Q: What surface of the target does this antibody Fv cover?

A: It covers a patch of strands, loops and helix on a DUF3846 domain-containing protein from Oscillospiraceae, where hydrophobic and acidic side chains mix. The complexes are computer models, so every binding outcome is predicted rather than measured.

Q: Here is the target: MKILVIEPEKAPYEKEIGDDIHDMQAIVGGCIEPIYFEPKETAIAWCNDEFLLNGSQPNRIVGNVLVHGTFFVSGNYMNEYGEWDSCSLTDDQIKKYSEMFETPIIVLEQMQATEIEVENTPDEEMADGPADKPEPEIAM

And the starting binder: VH: QVQLVQSGAEVKKPGASVKVSCKASGYTFTDLFMNWVRQAPGQGLEWMGEILQLVGKTYYDEKFQGRVTMTRDTSISTAYMELSRLRSDDTAVYYCARPVNRVSTGLAYWGQGTTVTVSS VL: DIQMTQSPSFLSASVGDRVTITCRASQSIYNYLAWYQQKPEKAPKRLIYKASTLTSGVPSRFSGSGSGTEFTLTISSLQPEDFATYYCQQYVLLPLTFGQGTKLEIK

Co-folded model of the target and the binder:
Amino acid sequence: MKILVIEPEKAPYEKEIGDDIHDMQAIVGGCIEPIYFEPKETAIAWCNDEFLLNGSQPNRIVGNVLVHGTFFVSGNYMNEYGEWDSCSLTDDQIKKYSEMFETPIIVLEQMQATEIEVENTPDEEMADGPADKPEPEIAM
Amino acid sequence: QVQLVQSGAEVKKPGASVKVSCKASGYTFTDLFMNWVRQAPGQGLEWMGEILQLVGKTYYDEKFQGRVTMTRDTSISTAYMELSRLRSDDTAVYYCARPVNRVSTGLAYWGQGTTVTVSS
Amino acid sequence: DIQMTQSPSFLSASVGDRVTITCRASQSIYNYLAWYQQKPEKAPKRLIYKASTLTSGVPSRFSGSGSGTEFTLTISSLQPEDFATYYCQQYVLLPLTFGQGTKLEIK
């Protein structure tokens, strides 16, 4: 199945893997934990279930979770047993989630340090507006 | 042991601002979002927004856009919520709260609350 | 925004009763649902997360069920310390939203 892999400090990339749990565990380097970030239920993120305990570095914001270490996105569907199961991402989903997860958190952290220096210069009066609010998902 | 300790009660006049602090201990402060929730007297819980301590990224409820500012000082593990142009209906208990170090947990730890009274 | 609707808003019950509180979401929230207990003058306490996972130290008489849009909190045998206000909350999408609360009073 076609997935999108997101490593710390790297751009997202697509990968073909088997649909076995061991192939999924190999990507995250341990037991997997789902993150339900897509309101349409058509995709799901898979992370290491111990990523805060295993020394992994910060990676990306997924929903309202700061994920550490490598994670990946797969397609998602309800199987015949009433259980959520993984499937291939579509090309549109690869494009959407590559954009969503384009920027590693380390880059945002570096930009925050640079912005401290810029804020010492005169600027126009800023409003506390929606500029800090993330864009809604397309289903919102 | 995780602990969230908030600043003391405040009395303000309409049009003023208030800044509530939340000092965190017992976990890595930068790893998690700090949430701010308020509760008016006799009313329910109302989410105001959250801040990721690592980079200062904020998300605010639309109701508070333009009046709320959430900040942090990572050197002293302290989050701040400032609400400006106060009105009498901003009288509430203000809580900081956070999840545990796992996905899909809800708000596991809560500060003791800070009472803000806005009156003439 | 996801609307969370609790039912009932007020509930009167006796010690030993089985109590059920329901929570409905305006759209699917999967199992990203928490239940909180709040006593007067106290911060909320998380009872349940992931719709059905009991917080460590919470008595086994509390249970949660549901997924998607319909959820329940059940107290199997009400104790005197269970008289409080209960809130459900979704945490799948921002803004995070709470139900309006259910005040549980002694009959």

How are residues identified?

A: Binder residues carry VH or VL; all others are the target's. Numbering is sequential along each chain.

Q: How does binding shift, if at all, with VH p.Asn101Val/VL p.Tyr30Ile?

A: The prediction shifts downward, so the start remains the current lead. VH Asn101 in CDR-H3 touches Leu52, while VL Tyr30 in CDR-L1 rests against Tyr36 and hydrogen-bonds to the Glu38 and Glu41 backbone. Isoleucine's side chain cannot make those bonds, but without a reliable pose, blame is uncertain.

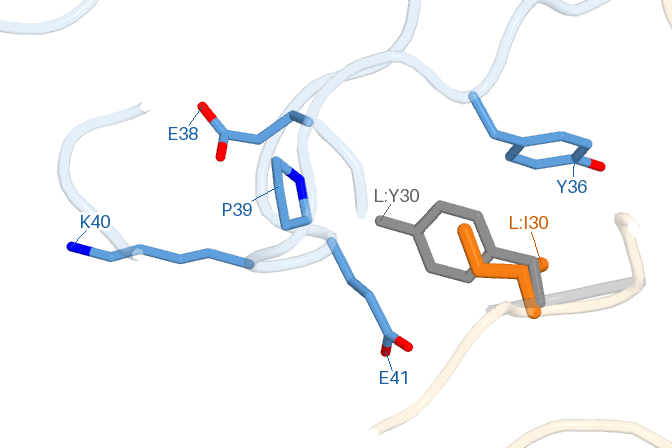
VL p.Tyr30Ile overlaid on the earlier pose, old side chain gray and new orange, with target residues including Tyr36, Glu38 and Glu41 blue. Here and below, any dashes link polar atoms that lie close in one sampled model; a bond that most other predictions lack is treated as absent in the text.

Q: Does VH p.Leu52Tyr/VL p.Tyr32Phe still hold on as well?

A: No, its predicted hold is far weaker, and its placement is uncertain. In CDR-H2, VH Leu52 nestles against Ile61 and Leu66, where tyrosine may be too bulky. VL Tyr32 hydrogen-bonds to the Tyr36 backbone, and phenylalanine lacks its hydroxyl. Either mutation could be responsible.

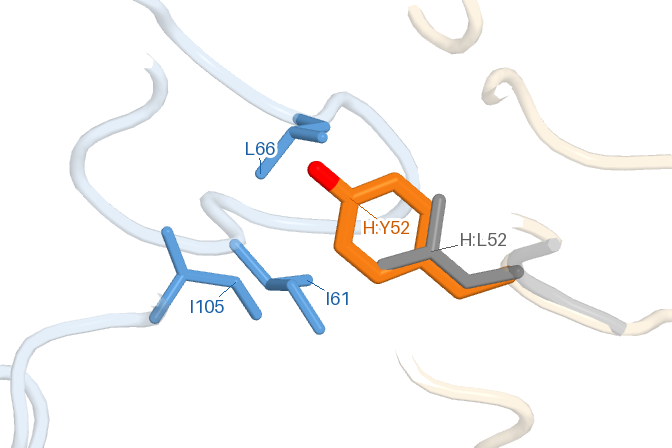
VH p.Leu52Tyr overlaid on the earlier pose, near Ile61, Leu66 and Ile105.

Q: Is binding lower or higher after VH p.Ser104Asn?

A: Higher in the model, making this the current lead. In CDR-H3, serine grazes Pro34, while asparagine finds no lasting partner. The binder repositions, but the contacts don't explain the gain.

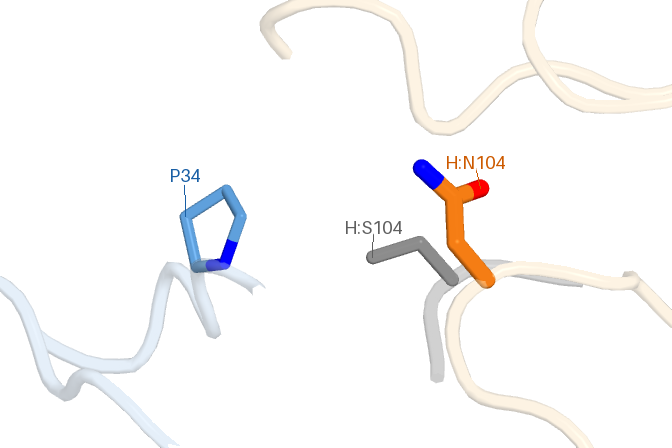
VH p.Ser104Asn beside Pro34.

Q: Does VH p.Asp31Glu gain or lose affinity against the current lead?

A: It loses predicted affinity and is dropped. The CDR-H1 aspartate only brushes Leu66 and His68; the longer glutamate leans on His68 in an altered pose. That added contact leaves the loss unexplained.

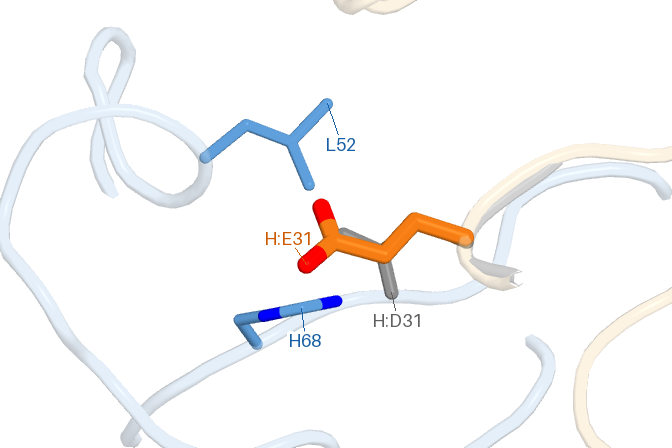
VH p.Asp31Glu near Leu52 and His68, with the old binder superimposed.

Q: Is VH p.Leu54Trp an improvement?

A: No, it's a large predicted step backward, with no dependable pose. This CDR-H2 leucine fits against Pro58 and Glu109, which may leave too little room for tryptophan's double ring.

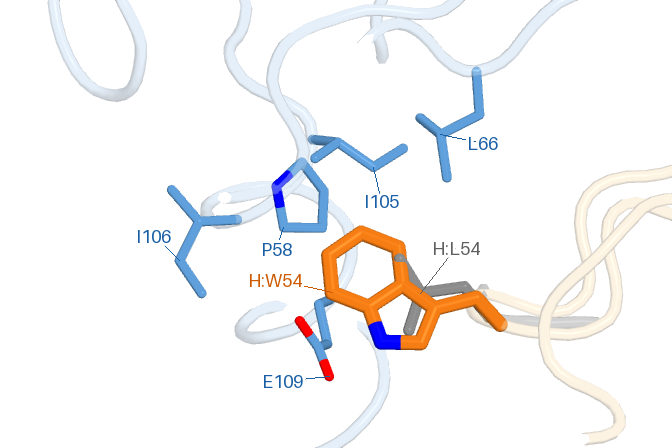
VH p.Leu54Trp overlaid on the earlier pose, near Pro58, Ile105 and Glu109.

Q: How does binding shift with VH p.Glu50Leu/VL p.Tyr30Trp?

A: Sharply downward, by prediction, so the current lead stays. VH Glu50 skims Asn64, and VL Tyr30 lies against Tyr36, Glu41 and Trp84. Removing a polar group or crowding the ring's site could hurt, but no trustworthy pose settles it.

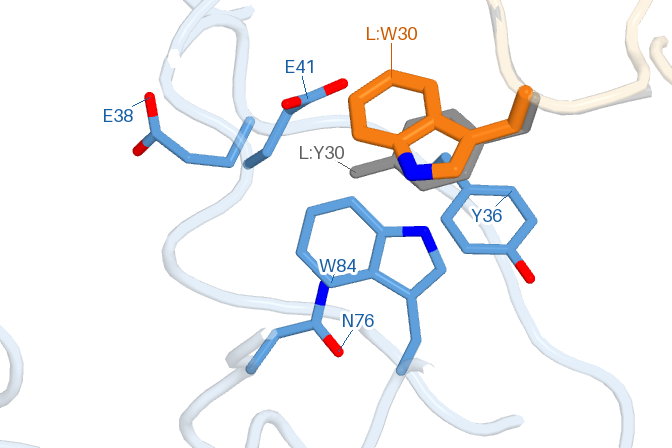
VL p.Tyr30Trp overlaid on the earlier pose, near Tyr36, Glu41 and Trp84.

Q: Is binding lower or higher after VL p.Tyr30His?

A: Higher, as computed, and this becomes the current lead. Histidine gives up tyrosine's Trp84 contact, keeps Tyr36 and Glu41, and hydrogen-bonds to Glu41. A smaller polar ring seems to suit that acidic neighbor. As the pose adjusts, VH Asp31 also engages Leu66 and hydrogen-bonds to His68.

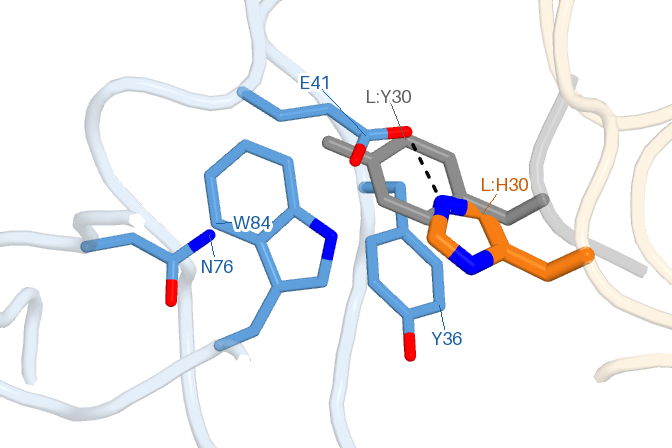
VL p.Tyr30His among Tyr36, Glu41 and Trp84.

Q: Does VH p.Asn101Tyr/VL p.Tyr32Asp gain or lose affinity?

A: It is expected to lose affinity. VH position 101 still touches Leu52, but VL position 32 loses its bond to the Pro34 backbone and most contact with Tyr36, perhaps because aspartate is short and charged. Contacts from VH Asp31 to His68 and VH Val103 to Phe51 also suffer.

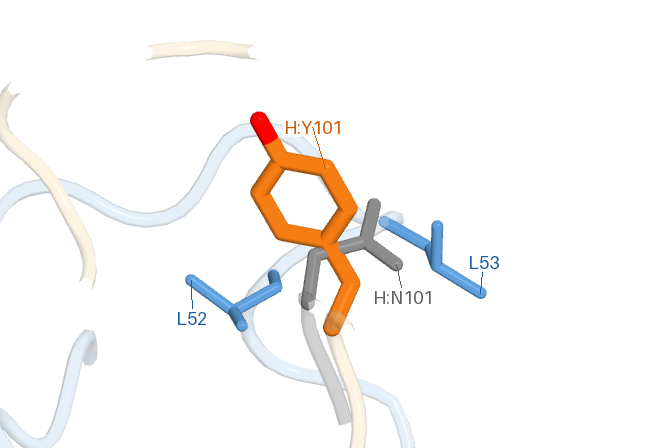
VH p.Asn101Tyr beside Leu52 and Leu53.

Q: Is VH p.Leu107Phe/VL p.Leu94Pro an improvement?

A: No, it's predicted to be on par and isn't kept. Neither residue at VH position 107 steadily reaches the target, and proline in CDR-L3 meets Asn64 as leucine does. New contacts from VH Tyr59 to Gly63 and Asn64 bring no net benefit.

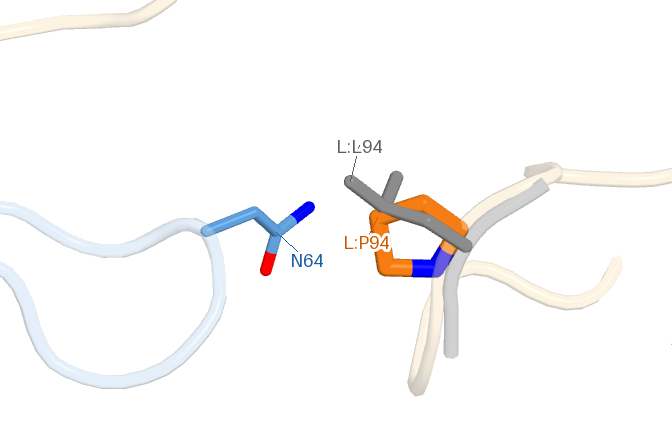
VL p.Leu94Pro beside Asn64.

Q: How does binding shift with VH p.Asp31Tyr/p.Val103Phe?

A: The prediction hardly shifts, so the current lead stands. VH Tyr31 adds Pro58 but forfeits the His68 hydrogen bond. VH Phe103 adds Ile35 and Val65 to valine's Glu33 and Phe51. Wider packing may just offset the lost bond.

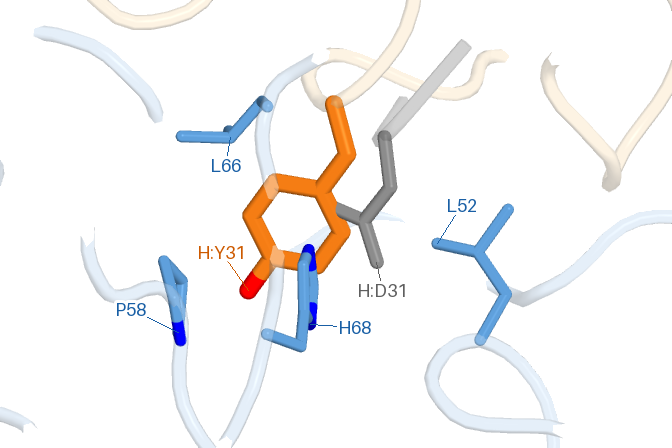
VH p.Asp31Tyr near Pro58, Leu66 and His68.

Q: Does VH p.Asp31Ser/VL p.Tyr32Met still hold on as well?

A: Yes, even better in the model, and it becomes the current lead. Serine releases Leu66 but keeps the His68 hydrogen bond. Methionine stays against Tyr36 without bonding to Pro34, suggesting that packing suffices there. In the shifted pose, VH Arg102 forms a salt bridge with target Glu50, and VH Asn104 hydrogen-bonds to Glu33 and the Pro34 backbone. Neither mutation can take sole credit.

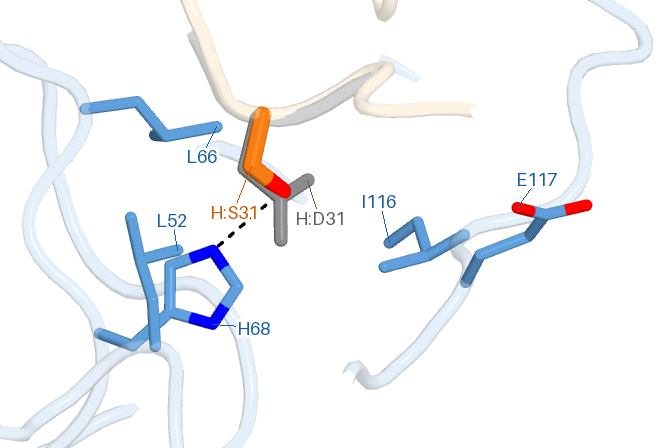
VH p.Asp31Ser near Leu66 and His68, with the old binder superimposed.

Q: Is binding lower or higher after VH p.Val100Gly/p.Asn101Leu?

A: Predicted binding is higher, and both carry forward. Leucine covers Leu53 as well as asparagine's partner Leu52, a plausible hydrophobic match. VH position 100 has no stable contact either way, though glycine might help the loop settle. VH Val103 gains Asp49, while VL Leu93 leaves Pro39.

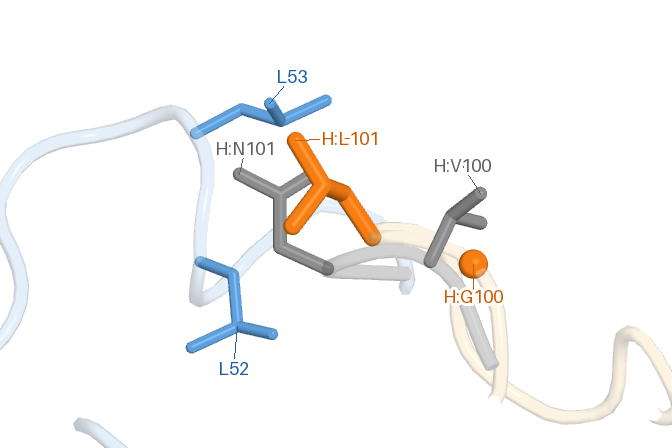
VH p.Val100Gly/p.Asn101Leu near Leu52 and Leu53, with the old binder superimposed.

Q: Does VH p.Ser31Asp/p.Val103Pro gain or lose affinity?

A: It gains computed affinity and becomes the current lead. The restored aspartate trades serine's His68 bond for contact with Leu52. Proline keeps Glu33, Asp49 and Phe51 but drops Cys47, and VL Leu93 regains Pro39. Proline may stiffen CDR-H3 usefully, though its effect isn't isolated.

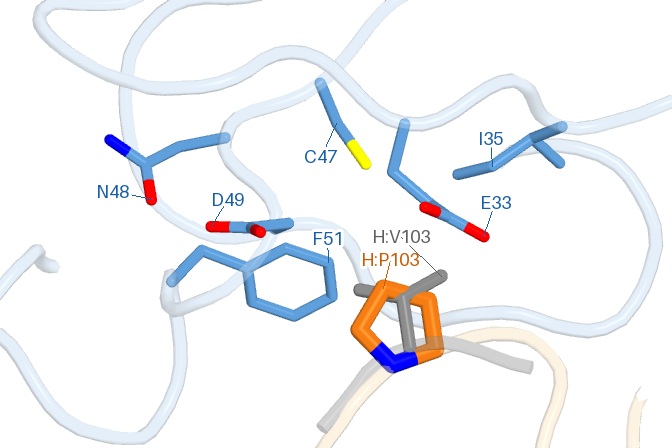
VH p.Val103Pro among Glu33, Cys47, Asp49 and Phe51.

Q: Is VH p.Leu32Tyr/VL p.Ser28Asp an improvement?

A: No, this candidate is modeled as on par and is set aside. Tyrosine touches Leu52 just as leucine does. VL Asp28 hydrogen-bonds to Trp84 but puts negative charge near Glu41, which serine only grazes; these effects may cancel.

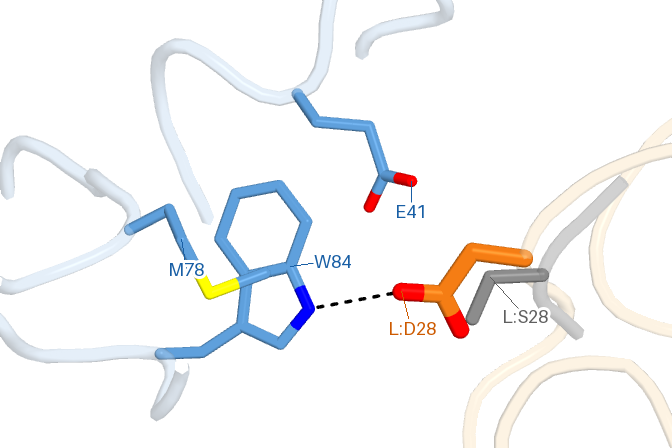
VL p.Ser28Asp near Glu41, Met78 and Trp84.

Q: Which candidate ranks highest overall?

A: The one carrying VH p.Val100Gly/p.Asn101Leu/p.Val103Pro/p.Ser104Asn and VL p.Tyr30His/p.Tyr32Met. It is predicted to bind far better than the start, with a confidently modeled interface.

Its sequence is: VH: QVQLVQSGAEVKKPGASVKVSCKASGYTFTDLFMNWVRQAPGQGLEWMGEILQLVGKTYYDEKFQGRVTMTRDTSISTAYMELSRLRSDDTAVYYCARPGLRPNTGLAYWGQGTTVTVSS VL: DIQMTQSPSFLSASVGDRVTITCRASQSIHNMLAWYQQKPEKAPKRLIYKASTLTSGVPSRFSGSGSGTEFTLTISSLQPEDFATYYCQQYVLLPLTFGQGTKLEIK

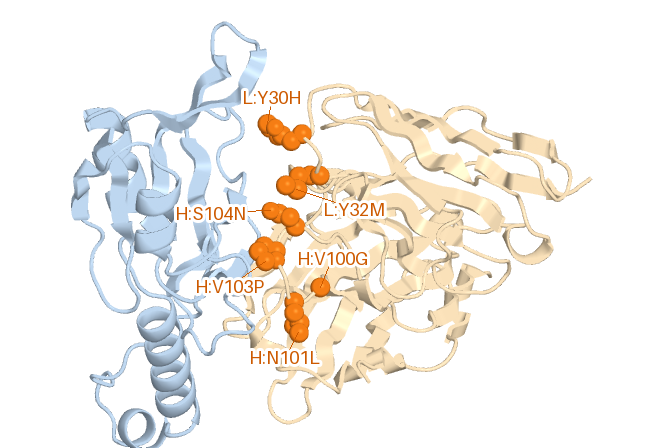
The whole final complex, target pale blue and binder pale orange, with side chains that differ from the start as orange spheres.

Q: What does this target want from a binder?

A: The predictions favor medium-sized aliphatic side chains on its hydrophobic patches: VH Leu52 and VH Leu54 over Ile61, Leu66 and Ile105, and VH Leu101 at Leu53. Compact VH Pro103 suits Phe51, and flexible VL Met32 suits Tyr36.

They also favor positive charges or hydrogen-bond donors facing the acids: VH Arg102 at target Glu50, VL Lys50 and VH Asn104 at Glu33, and VL His30 at Glu41.

They argue against tryptophan at VH 54 and glutamate at VH 31. Less certainly, because the mutations come in pairs, they disfavor leucine at VH 50, tyrosine at VH 52, valine or tyrosine at VH 101, isoleucine or tryptophan at VL 30, and phenylalanine or aspartate at VL 32.